Minibinder variants against a Cyanovirin-N domain-containing protein from Ophiocordyceps

Target sequence: MRAVKLIITLLSLASASASSTRCCFAMRDAANGRAIQQDSESGLVFVQSSMPDAGRYCLDEKSVLWDAGNNACIIDSAFRFQCLDPTPGFGRWRLRRGANGRTLLTVDGSARFKACPAGEADIAISGALKDDAPGCRALHLVASDLDGTCREYGS

Starting binder: MNLTPDDFIEAMASPGFLDAFKTLLRAIAAEGVTDPETVRILIESWLHNFTREYMLRKRRRRRERGQ

Structure prediction before any mutation:
């Protein structure tokens, strides 16, 4: 009995080495349904740019948002939406059901993002605290094509 | 990255911290955020990310000098 208990314990530890559940989705601009774009070099995220579509994002049980390249997403100290480094930041990312039944991305309890000009033709995504400039608009991000263990809760 | 209390002390003593923190507080006020719990979460999250960014820049500078 001791040997069986130890073997089961060791197998359980080995099984826990990988993430067991994630909620993955495509992320879209709520205003027009357009897929979000990402620059792999800067990690910055856009609603309009020459960059490729970002692909899928995943939430884990520790409230970390992962991009398609397995970099952790943050709202940085300049309020930019950025996914560049595999080291998680401190923001808490979640999904929340919006008033119209769509699933919205939130960070630190807010679904409010901003879409602001970032050069000649690019429109970058920033957090709610980004200072407004000419051409900025309110932005909500819709999570679509949800796959995996996707839970919704209010904060 | 696991941030220690000394990491926060160093980042908070760095040039530009006070101006960045004032910018955060002004942004919170401009957005009309008054709920104390929400304000606490925003400050805590921001401070961690500011300190993390500071430590990542410091690490990057050491590597560039070592190359």
């Amino acid at each position: 009995m001791r040997a069986v208990k130890l073997i089961i314990t060791l197998l359980s530890l080995a099984s826990a080495s990988a993430s067991s559940t994630r909620c993955c989705f495509a992320m879209r601009d709520a205003a027009n349904g357009r897929a979000i774009q990402q620059d792999s070099e800067s990690g910055l995220v856009f609603v309009q740019s020459s960059m490729p579509d970002a692909g899928r994002y995943c939430l884990d049980e520790k409230s970390v948002l992962w991009d398609a390249g397995n970099n952790a997403c943050i709202i940085d100290s300049a309020f930019r939406f950025q996914c560049l480094d595999p080291t998680p930041g401190f923001g808490r990312w979640r999904l929340r059901r919006g008033a119209n039944g769509r699933t919205l991305l939130t960070v630190d309890g807010s679904a409010r993002f901003k879409a602001c000009p970032a050069g000649e033709a690019d429109i970058a995504i920033s957090g709610a605290l980004k200072d407004d400039a000419p051409g900025c608009r309110a932005l909500h991000l819709v999570a679509s094509d949800l796959d995996g263990t996707c839970r919704e809760y209010g904060s | 990255m696991n941030l220690t209390p000394d990491d926060f002390i160093e980042a908070m003593a760095s040039p530009g911290f006070l101006d960045a923190f004032k910018t955060l507080l002004r942004a919170i006020a401009a957005e009309g955020v008054t709920d104390p719990e929400t304000v606490r979460i925003l400050i805590e999250s921001w401070l961690h990310n500011f300190t993390r960014e500071y430590m990542l820049r410091k690490r990057r500078r050491r590597r560039e000098r070592g190359q």

All structures and outcomes below were computed, and none was measured in an experiment.

The model estimated that the binder mutations L24M/I28L diminished binding relative to the starting design when combined with F50Y. All three kept their target partners: position 24 against F79, 28 against L129 and 50 against S77. The contacts did not explain the loss, and the starting design remained the current lead.

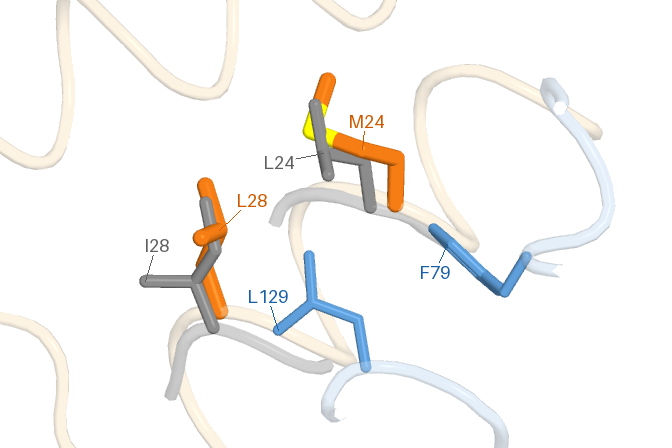
L24M and I28L near target F79 and L129, with old side chains gray, new ones orange and target residues blue. Only one of the repeated predictions is pictured each time, with dashes for its possible hydrogen bonds; the text goes by what most predictions agree on, which may be fewer bonds.

Set against the current lead, N49K was predicted to bind worse. In helix 3, binder N49 had hydrogen-bonded to the backbone of target I75 and F90, whereas the lysine variant could not be placed reliably. A short amide can both donate and accept hydrogen bonds, which a long, charged lysine probably could not reproduce here.

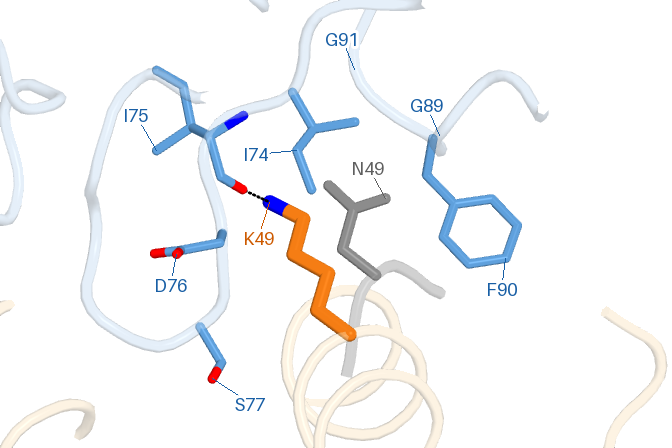
N49K near target I75 and F90.

After A27Q, predicted affinity for the target was much higher. The alanine in helix 2 had only rested against target L129. Glutamine kept that contact, hydrogen-bonded to the L129 backbone and reached target D131, suggesting that its length and amide tip were both useful. Elsewhere, binder L42 met target L129, and binder E31 came near the like-charged target D132. This variant became the current lead.

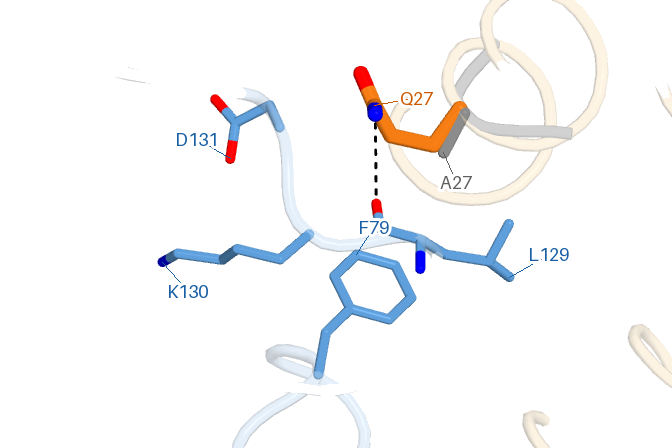
A27Q near target L129 and D131.

With the current lead as the baseline, N2D/V33I/R62E left predicted affinity about level. Binder positions 2 and 62 had no persistent target contact before or after, and the loop residue I33 only grazed target L129. The charge changes probably lay too far from the interface to matter, and the variant was not kept.

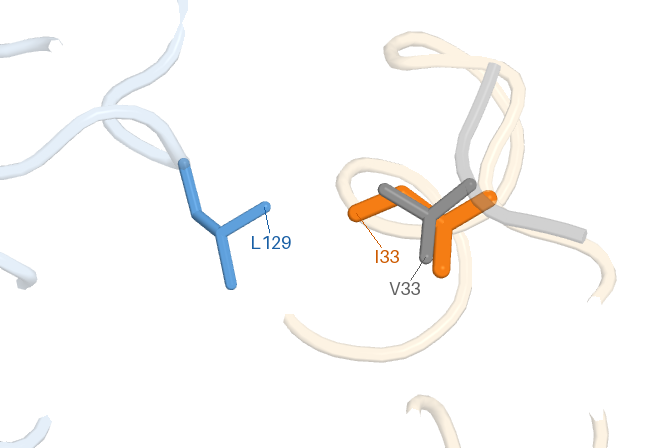
V33I near target L129.

Carrying M1N/Q27N/W46N, the binder was expected to bind much less readily. Binder N1 replaced a packing contact with a hydrogen bond to target T87, while N27 kept the bond to the target L129 backbone and formed one to D131. The clearest loss was in helix 3, where binder W46 had hydrogen-bonded to the target S77 backbone and lain against S77 and F79. Asparagine only touched S77. Removing the indole was a plausible cause, though it was not tested alone.

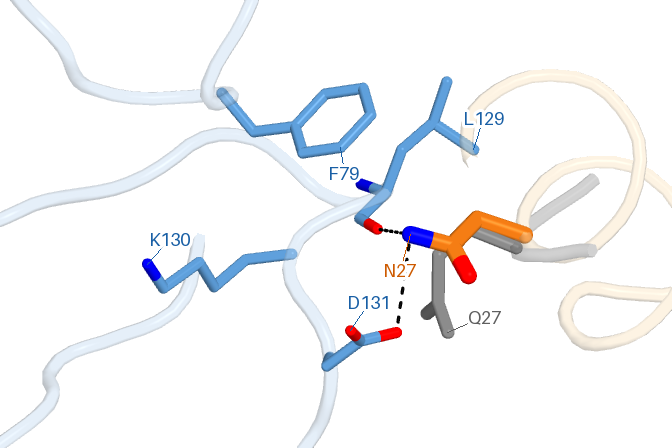
Q27N near target L129 and D131.

Variant R52H/E53S/L56R had far lower predicted affinity than the current lead. Binder R52 had formed a salt bridge with target D85 and a hydrogen bond to the T87 backbone, but histidine merely touched D85. Binder E53 had hydrogen-bonded to target S77, which serine did not reach. Binder R56 supplied a new salt bridge to D85, apparently too little to offset shortening the other two side chains.

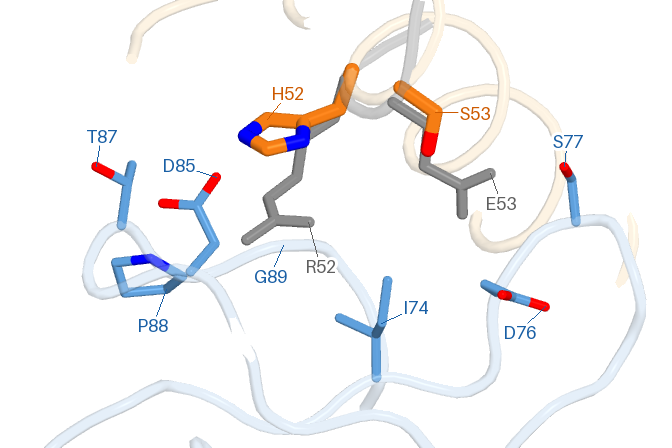
R52H and E53S near target S77, D85 and T87.

The model estimated that L24W/H48Y/F50L greatly diminished binding. Binder L24, H48 and F50 had sat against target F79, F90 and S77, respectively, and the variant gave no dependable complex. Larger rings at 24 and 48 or the lost ring at 50 could have spoiled the fit, but their effects could not be separated.

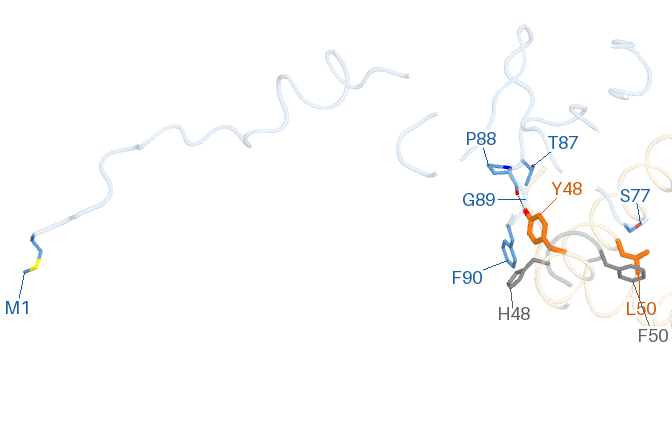
H48Y and F50L near target S77 and F90.

Compared with the current lead, E53A was predicted to be far worse. Alanine lost the hydrogen bonds to the side chain and backbone of target S77, and binder S45 lost its bond to target D108 while gaining contact with F90. Although the glutamate had sat near the like-charged target D76, its bonds to S77 appeared to be worth more than that repulsion cost.

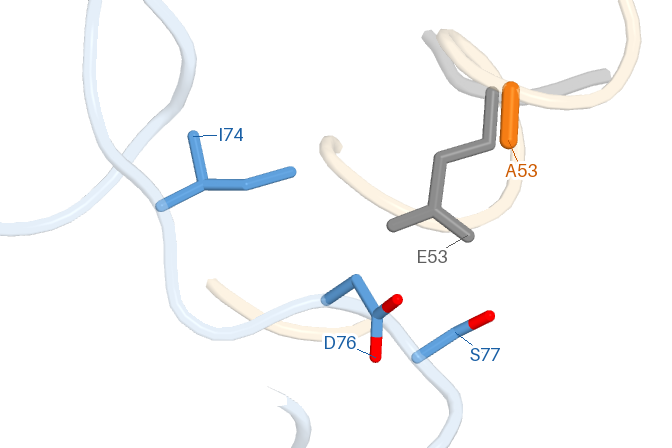
E53A near target D76 and S77.

After V33I alone, predicted affinity was about the same. The extra carbon again brought this binder loop into glancing contact with target L129, probably burying too little surface to help. The current lead stayed in place.

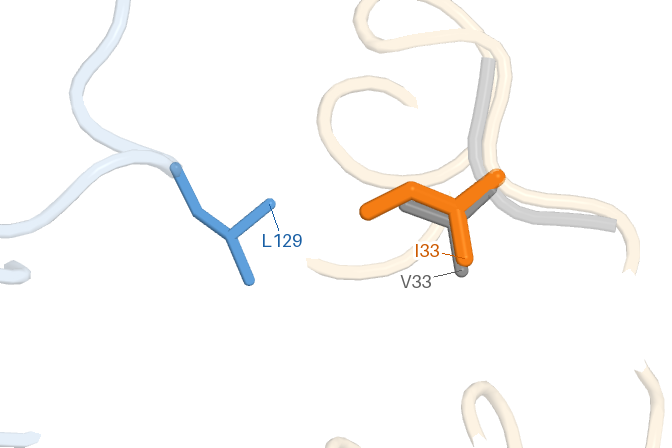
V33I near target L129.

Taking the current lead as the baseline, L3K/I41L/L42F raised predicted affinity. In helix 3, L41 kept the isoleucine's contact with target D108 and added R92. Binder L42 had touched only target L129, while the broader phenylalanine also covered D108 and S110. Binder position 3 skimmed target F90 before and after. Binder S45 and N49 also settled against F90, and E53 stopped pressing on target D76. Fuller packing along helix 3 was a likely explanation, although no mutation was isolated. All three were carried into the current lead.

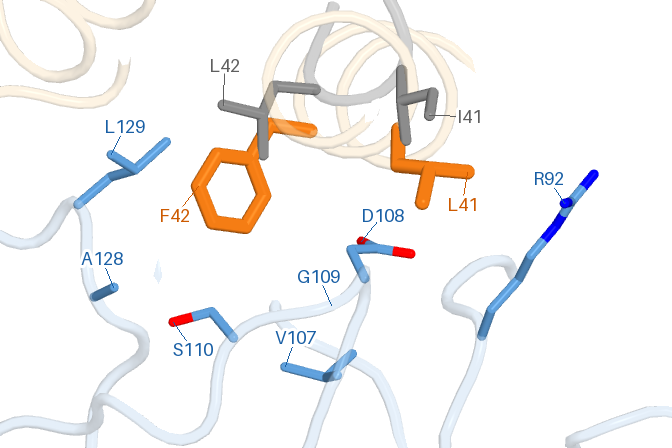
I41L and L42F near target R92, D108, S110 and L129.

With Q27E/L41E/L56F, the binder was expected to engage the target far less readily, and no trustworthy pose emerged. Binder Q27 had by now been hydrogen-bonding to both target D131 and the L129 backbone, L41 had lain against target R92 and D108, and L56 had brushed target D85. Both new glutamates therefore replaced residues beside target aspartates, making repulsion a reasonable suspect.

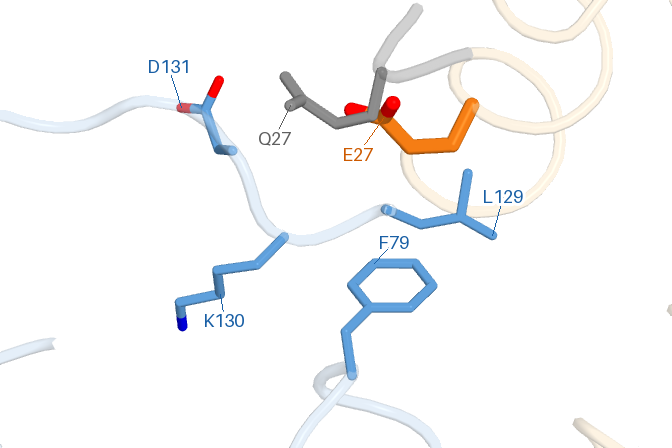
Q27E near target L129 and D131.

For variant M1N/Q27A/E31A, computed affinity fell far below that of the current lead. Binder A27 touched target F79 and L129 but lost the glutamine's hydrogen bonds, undoing the earlier helpful mutation. Binder A31 gave up the glutamate's salt bridges to target R112 and K114, and N1 lost a faint contact with target T87 and P88. Binder F42 and W46 also slipped off target S110 and F79, respectively. Stripping helix 2 of these polar anchors probably loosened the interface.

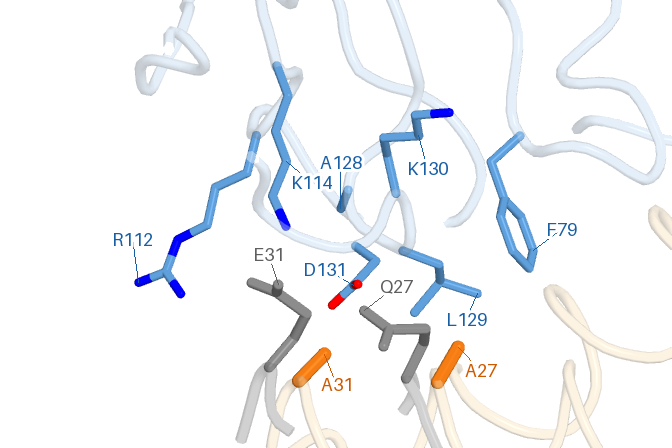
Q27A and E31A near target R112, K114, L129 and D131.

The model estimated that Q27Y/F42Y/E53K sharply diminished binding, and it found no convincing placement. The variant removed the binder amide that bonded to target L129 and D131, added a hydroxyl to the ring against target D108, S110 and L129, and reversed the charge at 53. Lysine might have suited nearby target D76, but it could not accept hydrogen bonds from target S77 as glutamate could. No single cause was established.

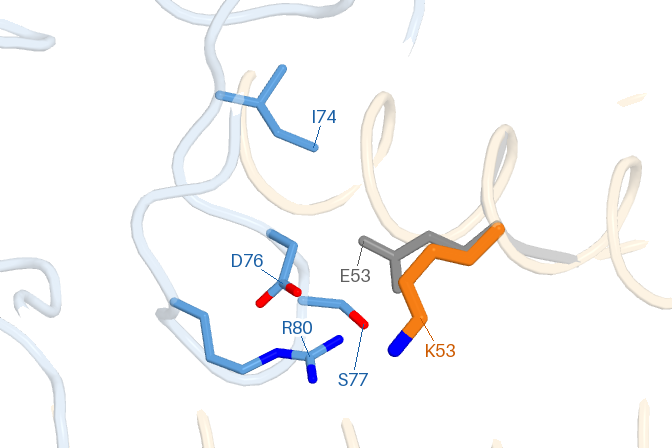
E53K near target D76 and S77, with the variant laid onto the earlier design's pose.

Relative to the current lead, E31L/F42M/E44Y came out worse in the prediction. Binder L31 still touched target L129 but could not pair with R112 and K114, and M42 kept none of the phenylalanine's contacts. Binder L41 and S45 both lost hold of target D108. Binder Y44 traded a marginal contact with target R92 for packing against F90, which apparently did not compensate.

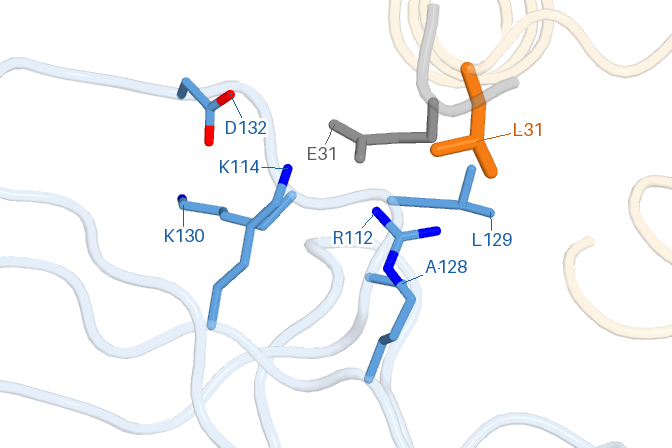
E31L near target R112, K114 and L129.

After F50Y alone, expected affinity was essentially unchanged, and the mutation was not adopted. Either ring lay against target S77, and the hydroxyl added no bond. This suggested that L24M or I28L lay behind the first variant's loss, although the surrounding design had since changed.

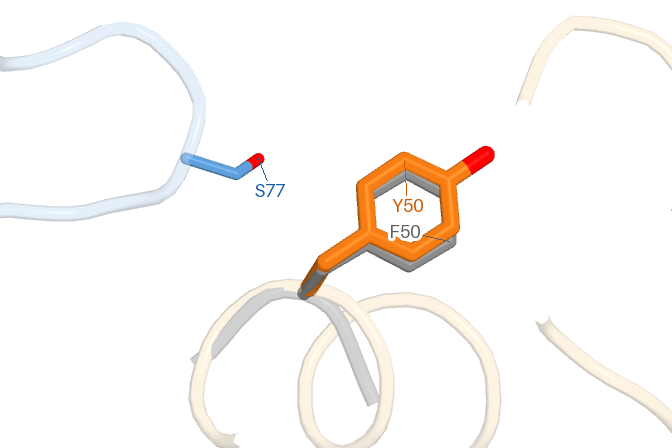
F50Y near target S77.

Against the current lead, V33M/T38Y/N49V greatly lowered predicted affinity and left the pose unresolved. Binder V33 and T38 had only brushed target L129 and D108, respectively, whereas N49 had nestled against target I74 and F90 and bonded to the I75 and F90 backbone. Valine had no polar group for those bonds. The result agreed with N49K, though crowding from the two larger residues could also have contributed.

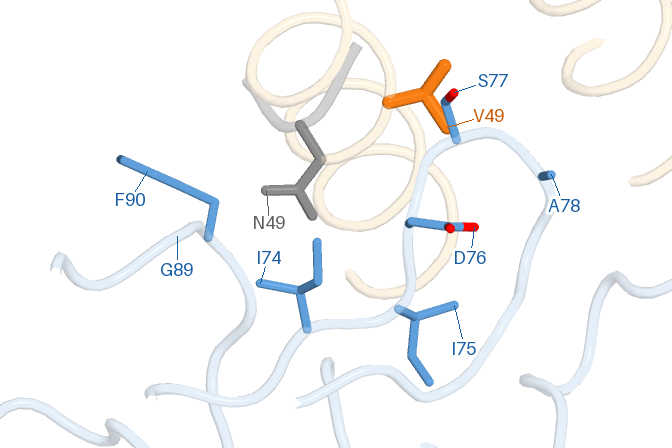
N49V near target I74, I75 and F90, with the variant laid onto the earlier design's pose.

Bearing T23I, the binder was predicted to bind much as before. Threonine and isoleucine at this helix 2 position both just skimmed target F79, so the added hydrophobicity seemed to have little to act on. It was not carried forward.

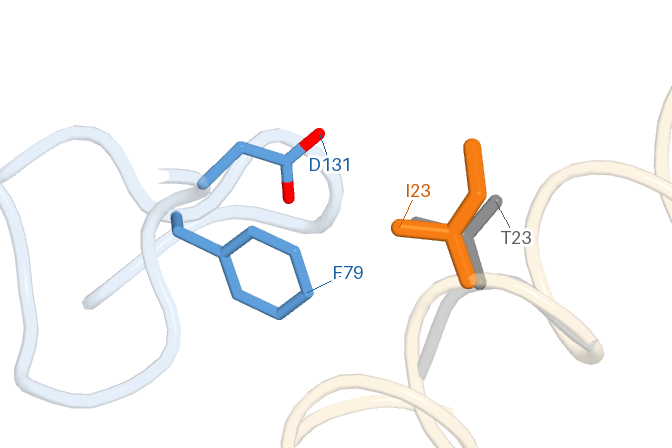
T23I near target F79 and D131.

Variant A13R had a computed affinity similar to that of the current lead. Neither alanine nor arginine at this helix 1 position made lasting contact with the target, which probably explained the indifference to size and charge. The current lead was retained.

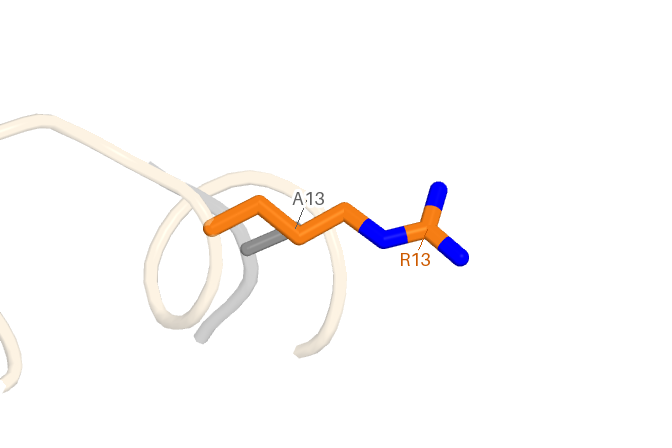
A13R, with no target residue close enough to be drawn.

The model estimated that E44K/R52E/E53S severely diminished binding, and no reliable complex was obtained. Binder E44 had only grazed target R92, but lysine there would bring like charges together. Glutamate at 52 replaced the salt-bridge partner of target D85 with another acid, and serine at 53 was probably again too short to reach target S77. Any of these could have contributed.

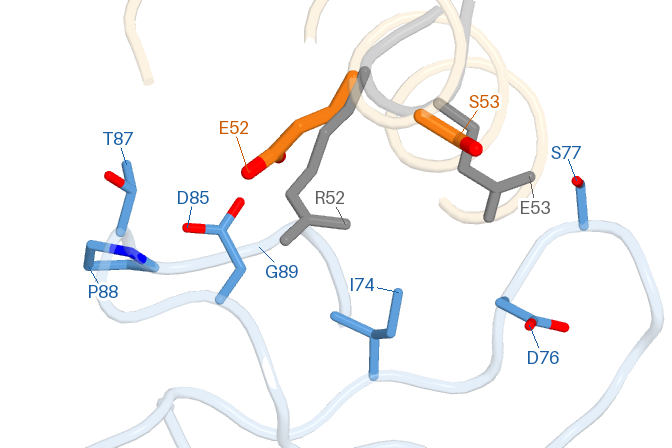
R52E and E53S near target D76, S77 and D85.

The best design overall carried L3K/A27Q/I41L/L42F. It was predicted to bind far better than the starting design, with a confidently modelled interface.

Final binder: MNKTPDDFIEAMASPGFLDAFKTLLRQIAAEGVTDPETVRLFIESWLHNFTREYMLRKRRRRRERGQ

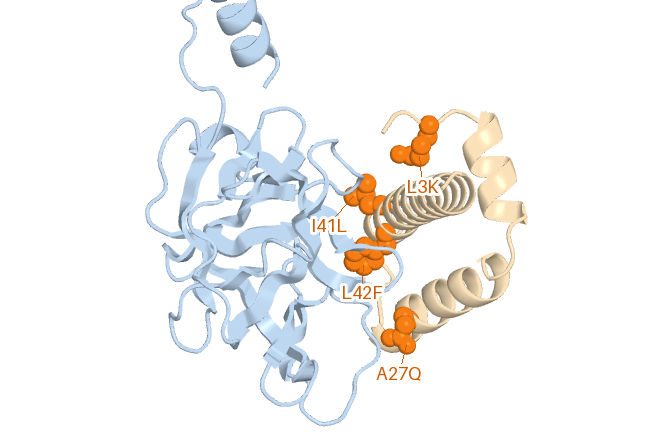
The whole final complex, with the target pale blue, the binder pale orange and side chains that differ from the start as orange spheres.

The predictions favored a binder that held this target through helices 2 and 3, with polar anchors set among packing contacts. Single mutations gave the firmest evidence for three binder positions: glutamine at 27 for the target L129 backbone and D131, asparagine at 49 for the target I75 and F90 backbone, and glutamate at 53 for target S77.

Combined mutations, with less certainty, favored an acid at binder 31 for target R112 and K114, arginine at 52 for target D85, and tryptophan at 46 against target S77 and F79. They also favored leucine at 41 and phenylalanine at 42 around target D108, and leucine at 24 and isoleucine at 28 against target F79 and L129. Binder S45 bonded to target D108, H48 rested on target F90, and position 50 accepted either phenylalanine or tyrosine.

The predictions argued against shortening the polar anchors, breaking the salt bridges, placing new acids beside target aspartates, or removing binder E53 merely because it neighbored an acid. The mutations tried at peripheral binder positions 2, 13, 23 and 62, and isoleucine at 33, offered no predicted gain.